Nanobody variants against a WAPL domain-containing protein from Filarioidea

Target, the WAPL domain-containing protein (possibly a single domain of it): MIGTTDIANIWFVALFCLTQILREDALGSQSLALEFLRTGMLRYVLESIADVNLSGSEINDIRSLDHCNVVLTLFIRLGLTSCGWNGLHDVNALQVLGSIPMWTNPPKDLFLASSFDLKARSVPSLYMNYVANIVYLCIALCSNSHWKRVSMQVLGLLSCSADVLNHLMRTNKRNSFLVKCGILVAHIYHFDTSARPIIEKSSCLNALRKLSGKMSSSPPAPSKAAFNTPRHLFSNSPRS

Starting nanobody, numbered sequentially along the chain: EVQLVESGGGLVQAGGSLRLSCVASGIIVRYSILAWYRQPPGNERDWVATILFSKTLYADSVKGRFTVSRDNAKNTLYLQMNSLEPEDTATYYCWDGINKIWGQGTLVTVSS

In silico complex, binder last:
């Protein structure tokens, strides 16, 4: 099951779940998240993106990225709830995401231009939404009181995107997405001392940590407000 | 239950080589963040190397001499140690960074 699936079937299901999760999140209720988890569909949804890779076909790659981005939006909303956090942890969501071929094999076109030059509905542009949504999922999961249980998976996941993140730091270091990424790494660095040698010895993670430029001040606590989809950075993903 | 079992330690002459193994059960090494630490006699445990999914990181004292790798089919983490020096003498531990679980350790002694 991969991102080449028929839009009418899987897209509708993911989109429907997303709209219901968003409505419940706006009301502060977890009732829809609980109902979704009771269906046992979480593992199936995760597996639907587990083997996604870029094919080189623009049409198919856009569909794969749209599928991944909708699923990640669902996961971000779930991760903001207690039950969703537990569900995502139980299915090893971050570990699976770190192993998705598309995550470790970014489109080459991404490195030929800055993120500001990207067309709204291009493979590189949608890939940047994918990167941002994985970061926002990591932030959502790190807002939970049990966040130390996922801190290492977060570092591993970011390390898999080192080429993309390094590129962005060279070409667009004032980007608010990168600042949020840096705050996340700095938070882990400050509060999980077992992570410090890993962060210090990764050139990418260390550069991200230092990007905020404010590590002598209080590190920010993760917050639910940091979990909005980064559509303002690129394009409106649901329309696409 | 997560278990990590180290092996391959022993006595070796300075300049020699050893390969340590860490066999994992209860986790999938492919999806894990695993590390090697070492504890020299009478000292604190020191970080040696980490594998973060597809990335590897090393302490400055071992960079260029030690290599961490994994075999996903055998669910095993390796530490290849070359150009060993007497200051590398320590008990070497495998660590699972996700579950925060330690192995039992394997002793490496490097004689001059």
């Amino acid at each position: 099951m991969i991102g080449t699936t028929d839009i009418a079937n899987i897209w509708f299901v993911a989109l429907f779940c997303l709209t219901q999760i968003l409505r419940e999140d706006a009301l502060g209720s977890q009732s829809l998240a609980l109902e979704f988890l009771r269906t046992g569909m979480l593992r199936y949804v995760l597996e639907s993106i587990a083997d996604v890779n870029l094919s080189g076909s623009e049409i198919n790659d856009i569909r794969s990225l749209d599928h991944c981005n909708v699923v990640l939006t669902l996961f971000i909303r779930l991760g903001l709830t207690s039950c969703g956090w537990n569900g995502l942890h139980d299915v090893n969501a971050l570990q699976v995401l770190g192993s998705i071929p598309m995550w470790t094999n970014p489109p080459k076109d991404l490195f030929l231009a800055s993120s500001f030059d990207l067309k709204a509905r291009s493979v590189p542009s949608l890939y940047m939404n994918y990167v941002a949504n994985i970061v926002y999922l990591c932030i959502a999961l790190c807002s939970n009181s049990h966040w130390k249980r996922v801190s290492m998976q977060v570092l591993g996941l970011l390390s898999c995107s080192a080429d993309v993140l390094n590129h962005l730091m060279r070409t667009n270091k004032r980007n608010s997405f990168l600042v949020k990424c840096g705050i996340l790494v700095a938070h882990i660095y400050h509060f999980d001392t077992s992570a410090r040698p890993i962060i210090e010895k990764s050139s990418c993670l260390n550069a991200l940590r230092k990007l905020s430029g404010k590590m002598s001040s209080s590190p920010p606590a993760p917050s639910k407000a940091a979990f909005n989809t980064p559509r303002h950075l690129f394009s409106n993903s649901p329309r696409s | 239950e997560v278990q990590l079992v180290e092996s391959g330690g022993g006595l070796v002459q300075a300049g020699g080589s050893l390969r340590l193994s860490c066999v994992a059960s209860g986790i999938i090494v492919r999806y894990s963040i695993l590390a090697w630490y070492r504890q020299p006699p009478g000292n604190e445990r020191d970080w040696v190397a980490t594998i973060l999914f597809s990335k590897t990181l090393y302490a400055d004292s071992v960079k260029g001499r030690f290599t961490v790798s994994r075999d996903n089919a055998k669910n095993t983490l390796y530490l290849q140690m070359n150009s060993l020096e007497p200051e590398d003498t320590a008990t070497y531990y495998c660590w699972d960074g996700i579950n925060k679980i330690w192995g039992q350790g394997t002793l490496v002694t490097v004689s001059s």

All structures and binding effects here were computed rather than observed.

1. The Leu57Lys form of the binder was predicted to grip the target less tightly than the starting design. Leu57, in CDR2, had rested against the target's Ile198 and Ser202, whereas the lysine variant could not be placed on the target with confidence. Putting a charged side chain beside the greasy Ile198 probably gave up useful nonpolar contact. The starting design remained the running best.

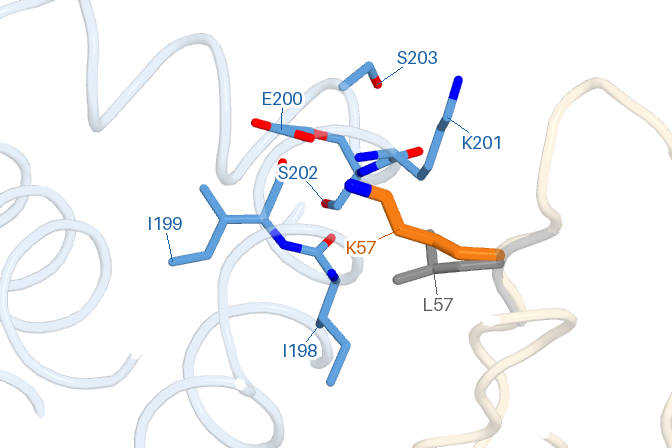
Leu57Lys, laid onto the earlier design's pose near the target's Ile198, Lys201 and Ser202, with the old side chain gray, the new one orange and target residues blue. Dashes in these pictures mark polar contacts in a single prediction; a bond that most other predictions lack is treated as absent in the text.

2. The Phe53Trp variant's affinity for the target was estimated to be higher than that of the running best. The CDR2 phenylalanine had lain across the target's Gln95, Gly98, Gly156, Leu157 and Cys160. Tryptophan kept all of these and also reached Gln153, although the binder's Leu57 lost touch with Ser202. Glycines have no side chain and leave room for a flat ring to lie close to the backbone, so the larger indole probably covered this patch more fully. This variant became the running best.

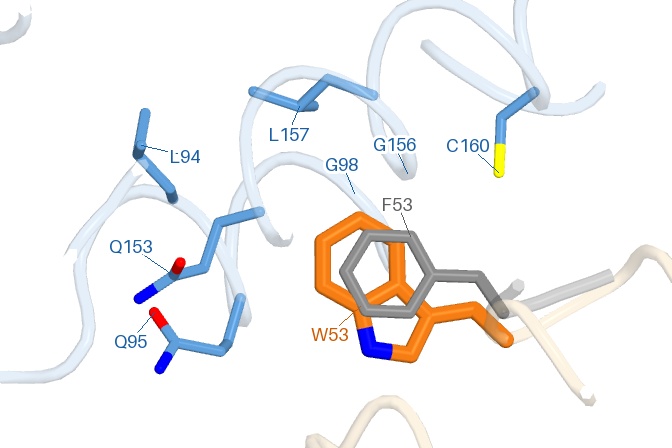
Phe53Trp among the target's Gln95, Gly98, Gln153, Gly156, Leu157 and Cys160.

3. Trp53Asn was predicted to leave the binder's hold on the target far looser than that of the running best. The indole had spanned the patch from the target's Gln95 to Gly156 and Leu157, and with asparagine no reliable binding arrangement emerged. A small polar amide presumably could not stand in for that broad surface. Trp53 stayed.

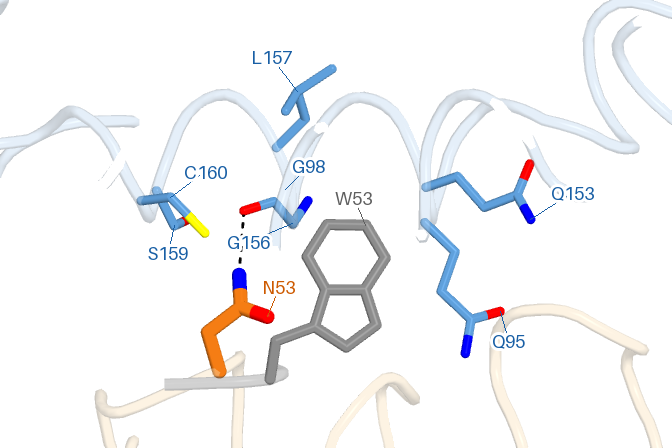
Trp53Asn facing the target's Gln95, Gln153, Gly156 and Leu157.

4. Honestly, the Lys100Tyr mutant looked like a big step backward in the predictions. Lys100, in CDR3, had formed a salt bridge with Asp192, in a target loop, and a hydrogen bond with the target's Ser194. The tyrosine variant's position on the target was uncertain. Tyrosine can form hydrogen bonds, but it is rigid and uncharged, so losing the positive partner for Asp192 was the likely problem. Lysine was retained.

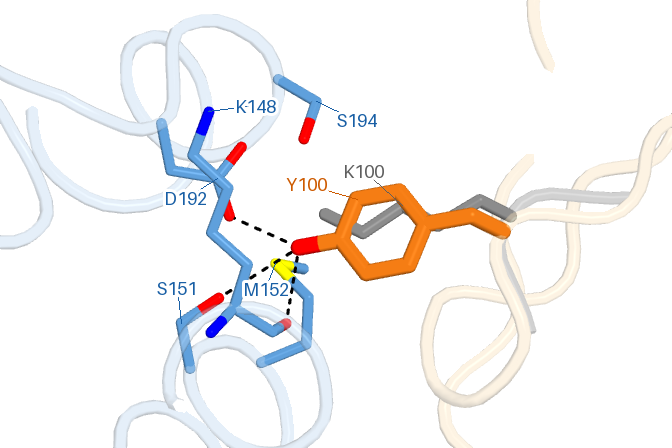
Lys100Tyr near the target's Asp192 and Ser194.

5. The Leu52Tyr form was modelled as gripping the target far less tightly than the running best. Leu52, in CDR2, had leaned on the target's Ile198, while the tyrosine version found no convincing fit. A longer, stiffer ring with a polar tip may have been hard to accommodate against that helix. The replacement was dropped.

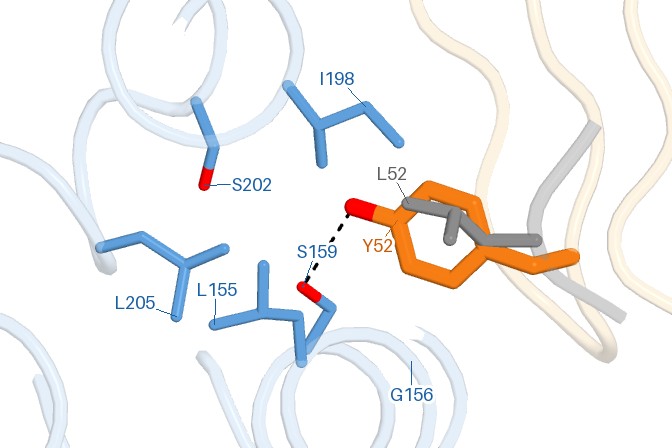
Leu52Tyr beside the target's Gly156, Ser159 and Ile198.

6. With Leu57Lys, now made on the Trp53 background, estimated affinity was far below that of the running best. Here Leu57 had touched the target's Ile198 and Lys201, and again the lysine variant lacked a trustworthy placement. Besides weakening the nonpolar contact, the new positive charge may have been repelled by Lys201. Leucine stayed.

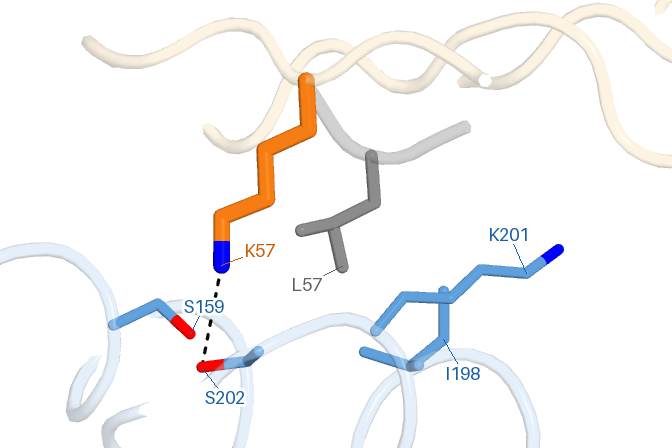
Leu57Lys next to the target's Ile198 and Lys201.

7. Trp95Gly left the computed hold on the target much looser than the running best's. The binder's Trp95, at the base of CDR3, had pressed against the target's Met152 and Ser194, and without it the complex could not be modelled confidently. Glycine removed the whole side chain, probably leaving a gap and making the loop floppier as well. The tryptophan was kept.

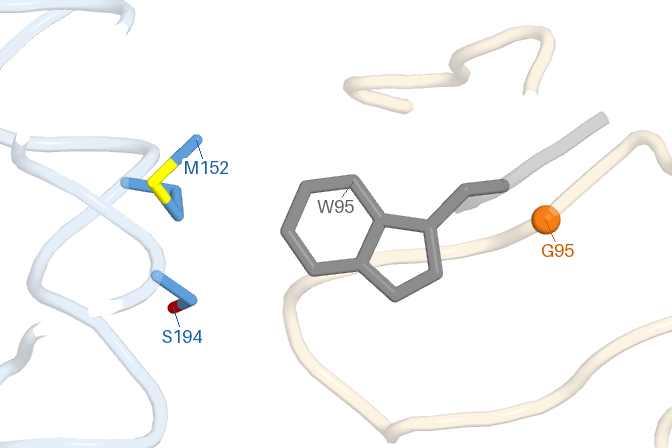
Trp95Gly opposite the target's Met152 and Ser194.

8. The Tyr58Ser mutant looked like a step backward in predicted binding. Tyr58, in CDR2, had only grazed the target's Lys201, and serine made no consistent contact. Elsewhere, the binder's Ile33 picked up Gln153, its Trp47 picked up Ile198, and its Tyr37 hydrogen-bonded to the backbone of Ser194. However, its Leu52 came away from Ile198 and its Leu57 from Lys201. The tyrosine may have helped position CDR2, but these mixed changes did not clearly explain the result. Tyr58 stayed.

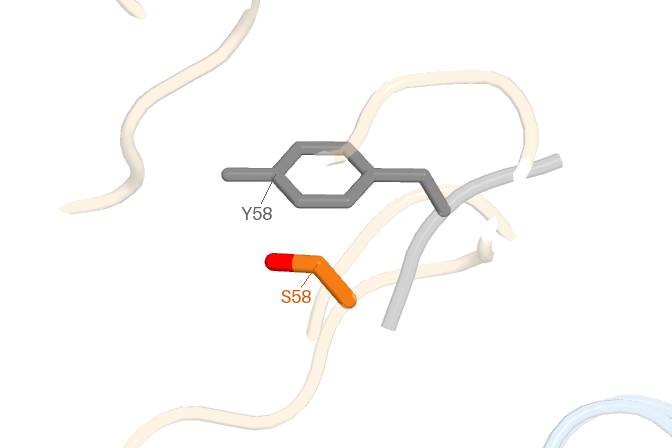
Tyr58Ser, with no target residue close enough to be drawn.

9. The Ile33Leu form was expected to grip the target far less tightly than the running best. Ile33, in CDR1, had sat against the target's Met152, whereas the leucine variant settled into no dependable orientation. The two side chains are equally large and similarly greasy, which pointed to shape: isoleucine branches at the beta carbon, next to the backbone, and leucine one carbon farther out. Isoleucine was retained.

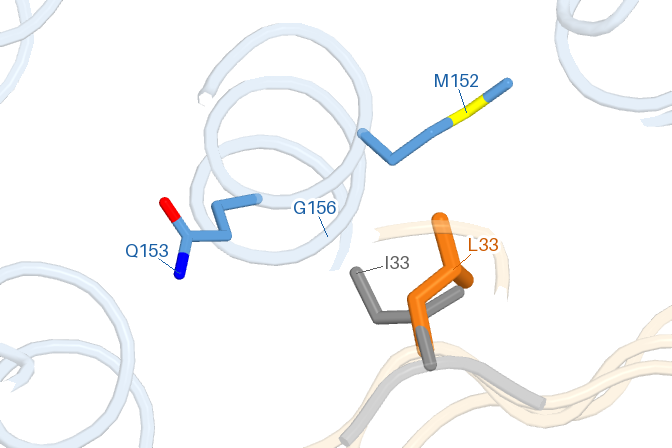
Ile33Leu by the target's Met152 and Gln153.

10. The affinity of the variant carrying Lys55Asn and Leu57Gln was estimated to be far lower than that of the running best. In CDR2, Lys55 had touched the target's Ser159, and Leu57 its Ile198 and Lys201. With both amides in place, the binding geometry was unresolved. Losing the nonpolar leucine would fit the Leu57Lys results, but the blame could not be divided between the two replacements. Neither was kept.

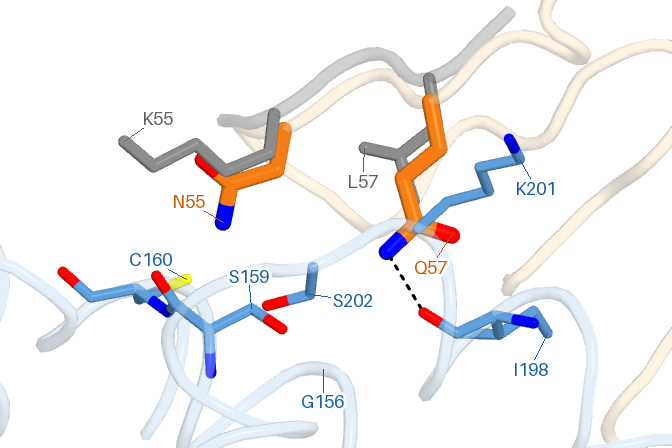
Lys55Asn and Leu57Gln near the target's Ser159, Ile198 and Lys201.

11. Tyr31Ser together with Trp53Tyr left the predicted hold looser than that of the running best. Tyr31, in CDR1, had rested on the target's Gln95, while serine merely brushed Gln95 and Ser99. Tyrosine at binder position 53 kept Gly156 and Cys160 but lost Gln95, Gly98, Gln153 and Leu157, although the binder's Ile33 gained Gln153. Thinner coverage around Gln95 was a plausible cause, and either replacement could have contributed. Both were discarded.

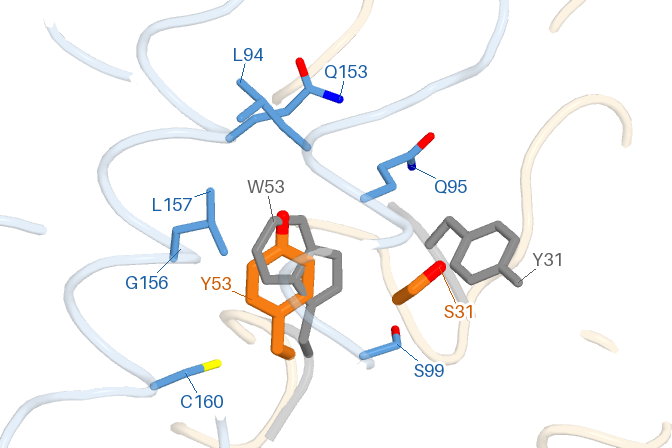
Tyr31Ser and Trp53Tyr against the target's Gln95, Ser99, Gly156 and Cys160.

12. Honestly, the modelling made the Ile98Leu mutant look like a large step backward. Ile98, in CDR3, had contacted the target's Gln153, and the leucine variant gave no well-defined complex. The old contact did little to explain so large an effect, though beta branching may have helped shape the loop. The running best was unchanged.

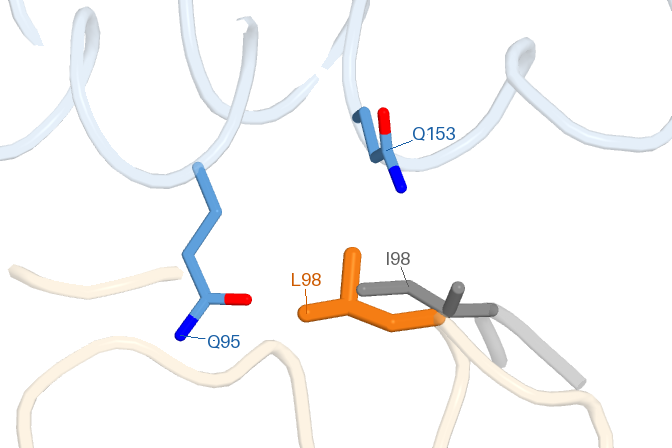
Ile98Leu near the target's Gln95 and Gln153.

13. The Lys100Arg form was predicted to grip the target more tightly than the running best. Lysine had paired with the target's Asp192 and hydrogen-bonded to Ser194. Arginine preserved the salt bridge and instead hydrogen-bonded to Ser151 and the backbone of Lys148, while the binder's Trp53 slipped off Cys160. Unlike tyrosine, arginine kept the positive charge, and its guanidinium group can donate hydrogen bonds in several directions, which probably let it link the acidic loop to the neighboring helix. This variant became the running best.

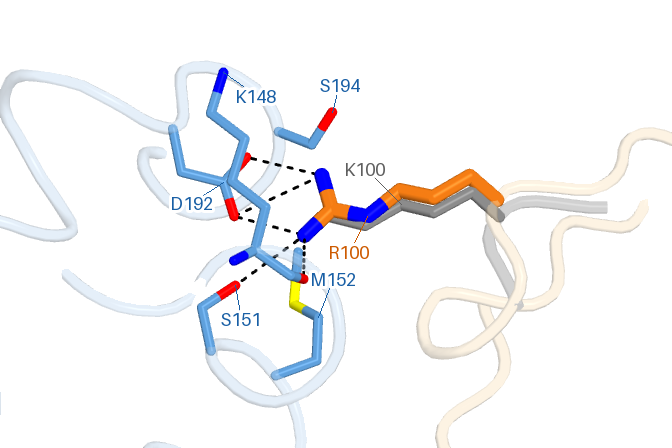
Lys100Arg among the target's Lys148, Ser151, Asp192 and Ser194.

14. Combining Gly97Ser and Ile98Thr in CDR3 gave an estimated affinity higher than that of the running best. Gly97 had scarcely reached the target's Met152, whereas serine sat against it, and position 98 switched from the target's Gln153 to Arg149. The binder's Asn99 gained a hydrogen bond to Arg149, its Ile33 gained Gln153 and its Trp47 gained Ile198, while Leu52 and Lys55 let go of Ile198 and Ser159, respectively. Serine may have steadied the loop, and threonine kept the beta branch while offering a more polar surface to Arg149. Neither was tested alone, so the credit belonged to the pair, and both were carried forward.

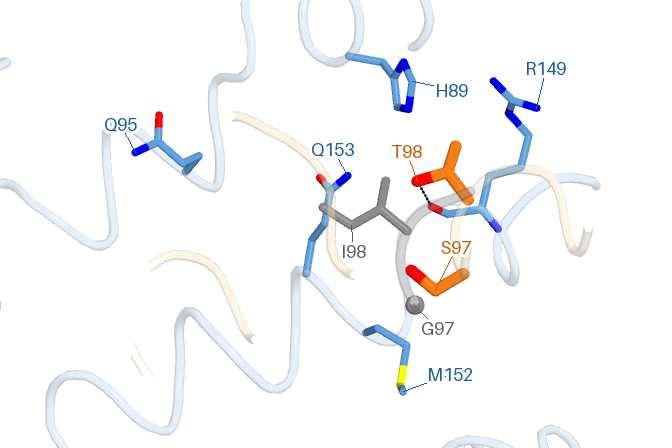
Gly97Ser and Ile98Thr beside the target's Arg149, Met152 and Gln153.

15. Ile33Val left the predicted hold on the target about as it was. Both isoleucine and valine contacted the target's Met152 and Gln153. Valine is smaller but also beta-branched, so, taken with Ile33Leu, this suggested that branching mattered more than size here. The running best kept Ile33.

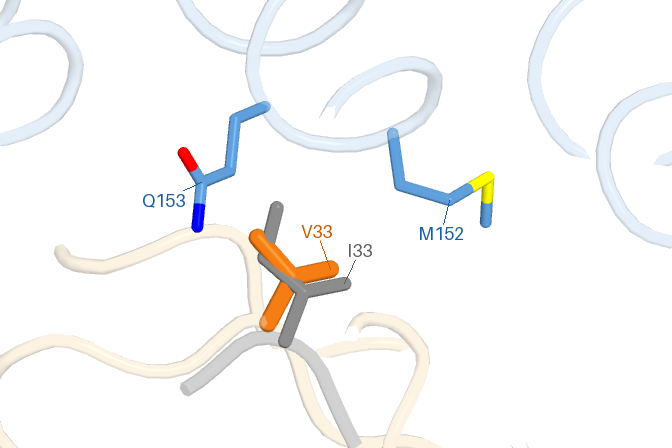
Ile33Val against the target's Met152 and Gln153.

The best design overall carried Phe53Trp, Gly97Ser, Ile98Thr and Lys100Arg. It was predicted to bind far better than the starting nanobody, with a confidently modelled interface.

Final sequence: EVQLVESGGGLVQAGGSLRLSCVASGIIVRYSILAWYRQPPGNERDWVATILWSKTLYADSVKGRFTVSRDNAKNTLYLQMNSLEPEDTATYYCWDSTNRIWGQGTLVTVSS

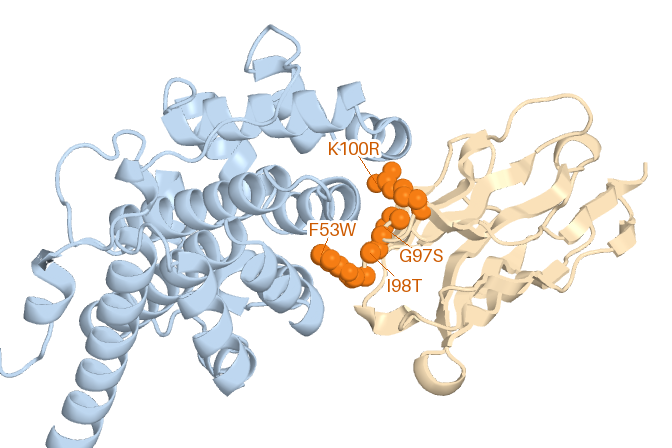
The whole final complex, with the target pale blue, the binder pale orange and the side chains that differ from the start as orange spheres.

For this target, the predictions favored a broad aromatic at binder position 53, ideally tryptophan, over the target's Gln95, Gln153 and Gly156. At position 100 they favored a positive charge for Asp192, with arginine adding hydrogen bonds to the surrounding serines and backbone. They also favored tryptophan at 95 beside Ser194, a beta-branched nonpolar residue at 33 against Met152, and the Ser97 and Thr98 pair facing Met152 and Arg149. Along the target helix bearing Ile198 and Lys201, leucine was preferred at 57, and Trp47, Thr50 and the salt-bridging Asp60 also made contact but were never varied.

By the same predictions, the things to avoid were a small polar residue at 53, lysine at 57, tyrosine at 52 or 100, serine at 58, glycine at 95, and the seemingly harmless exchange of isoleucine for leucine at 33 or 98.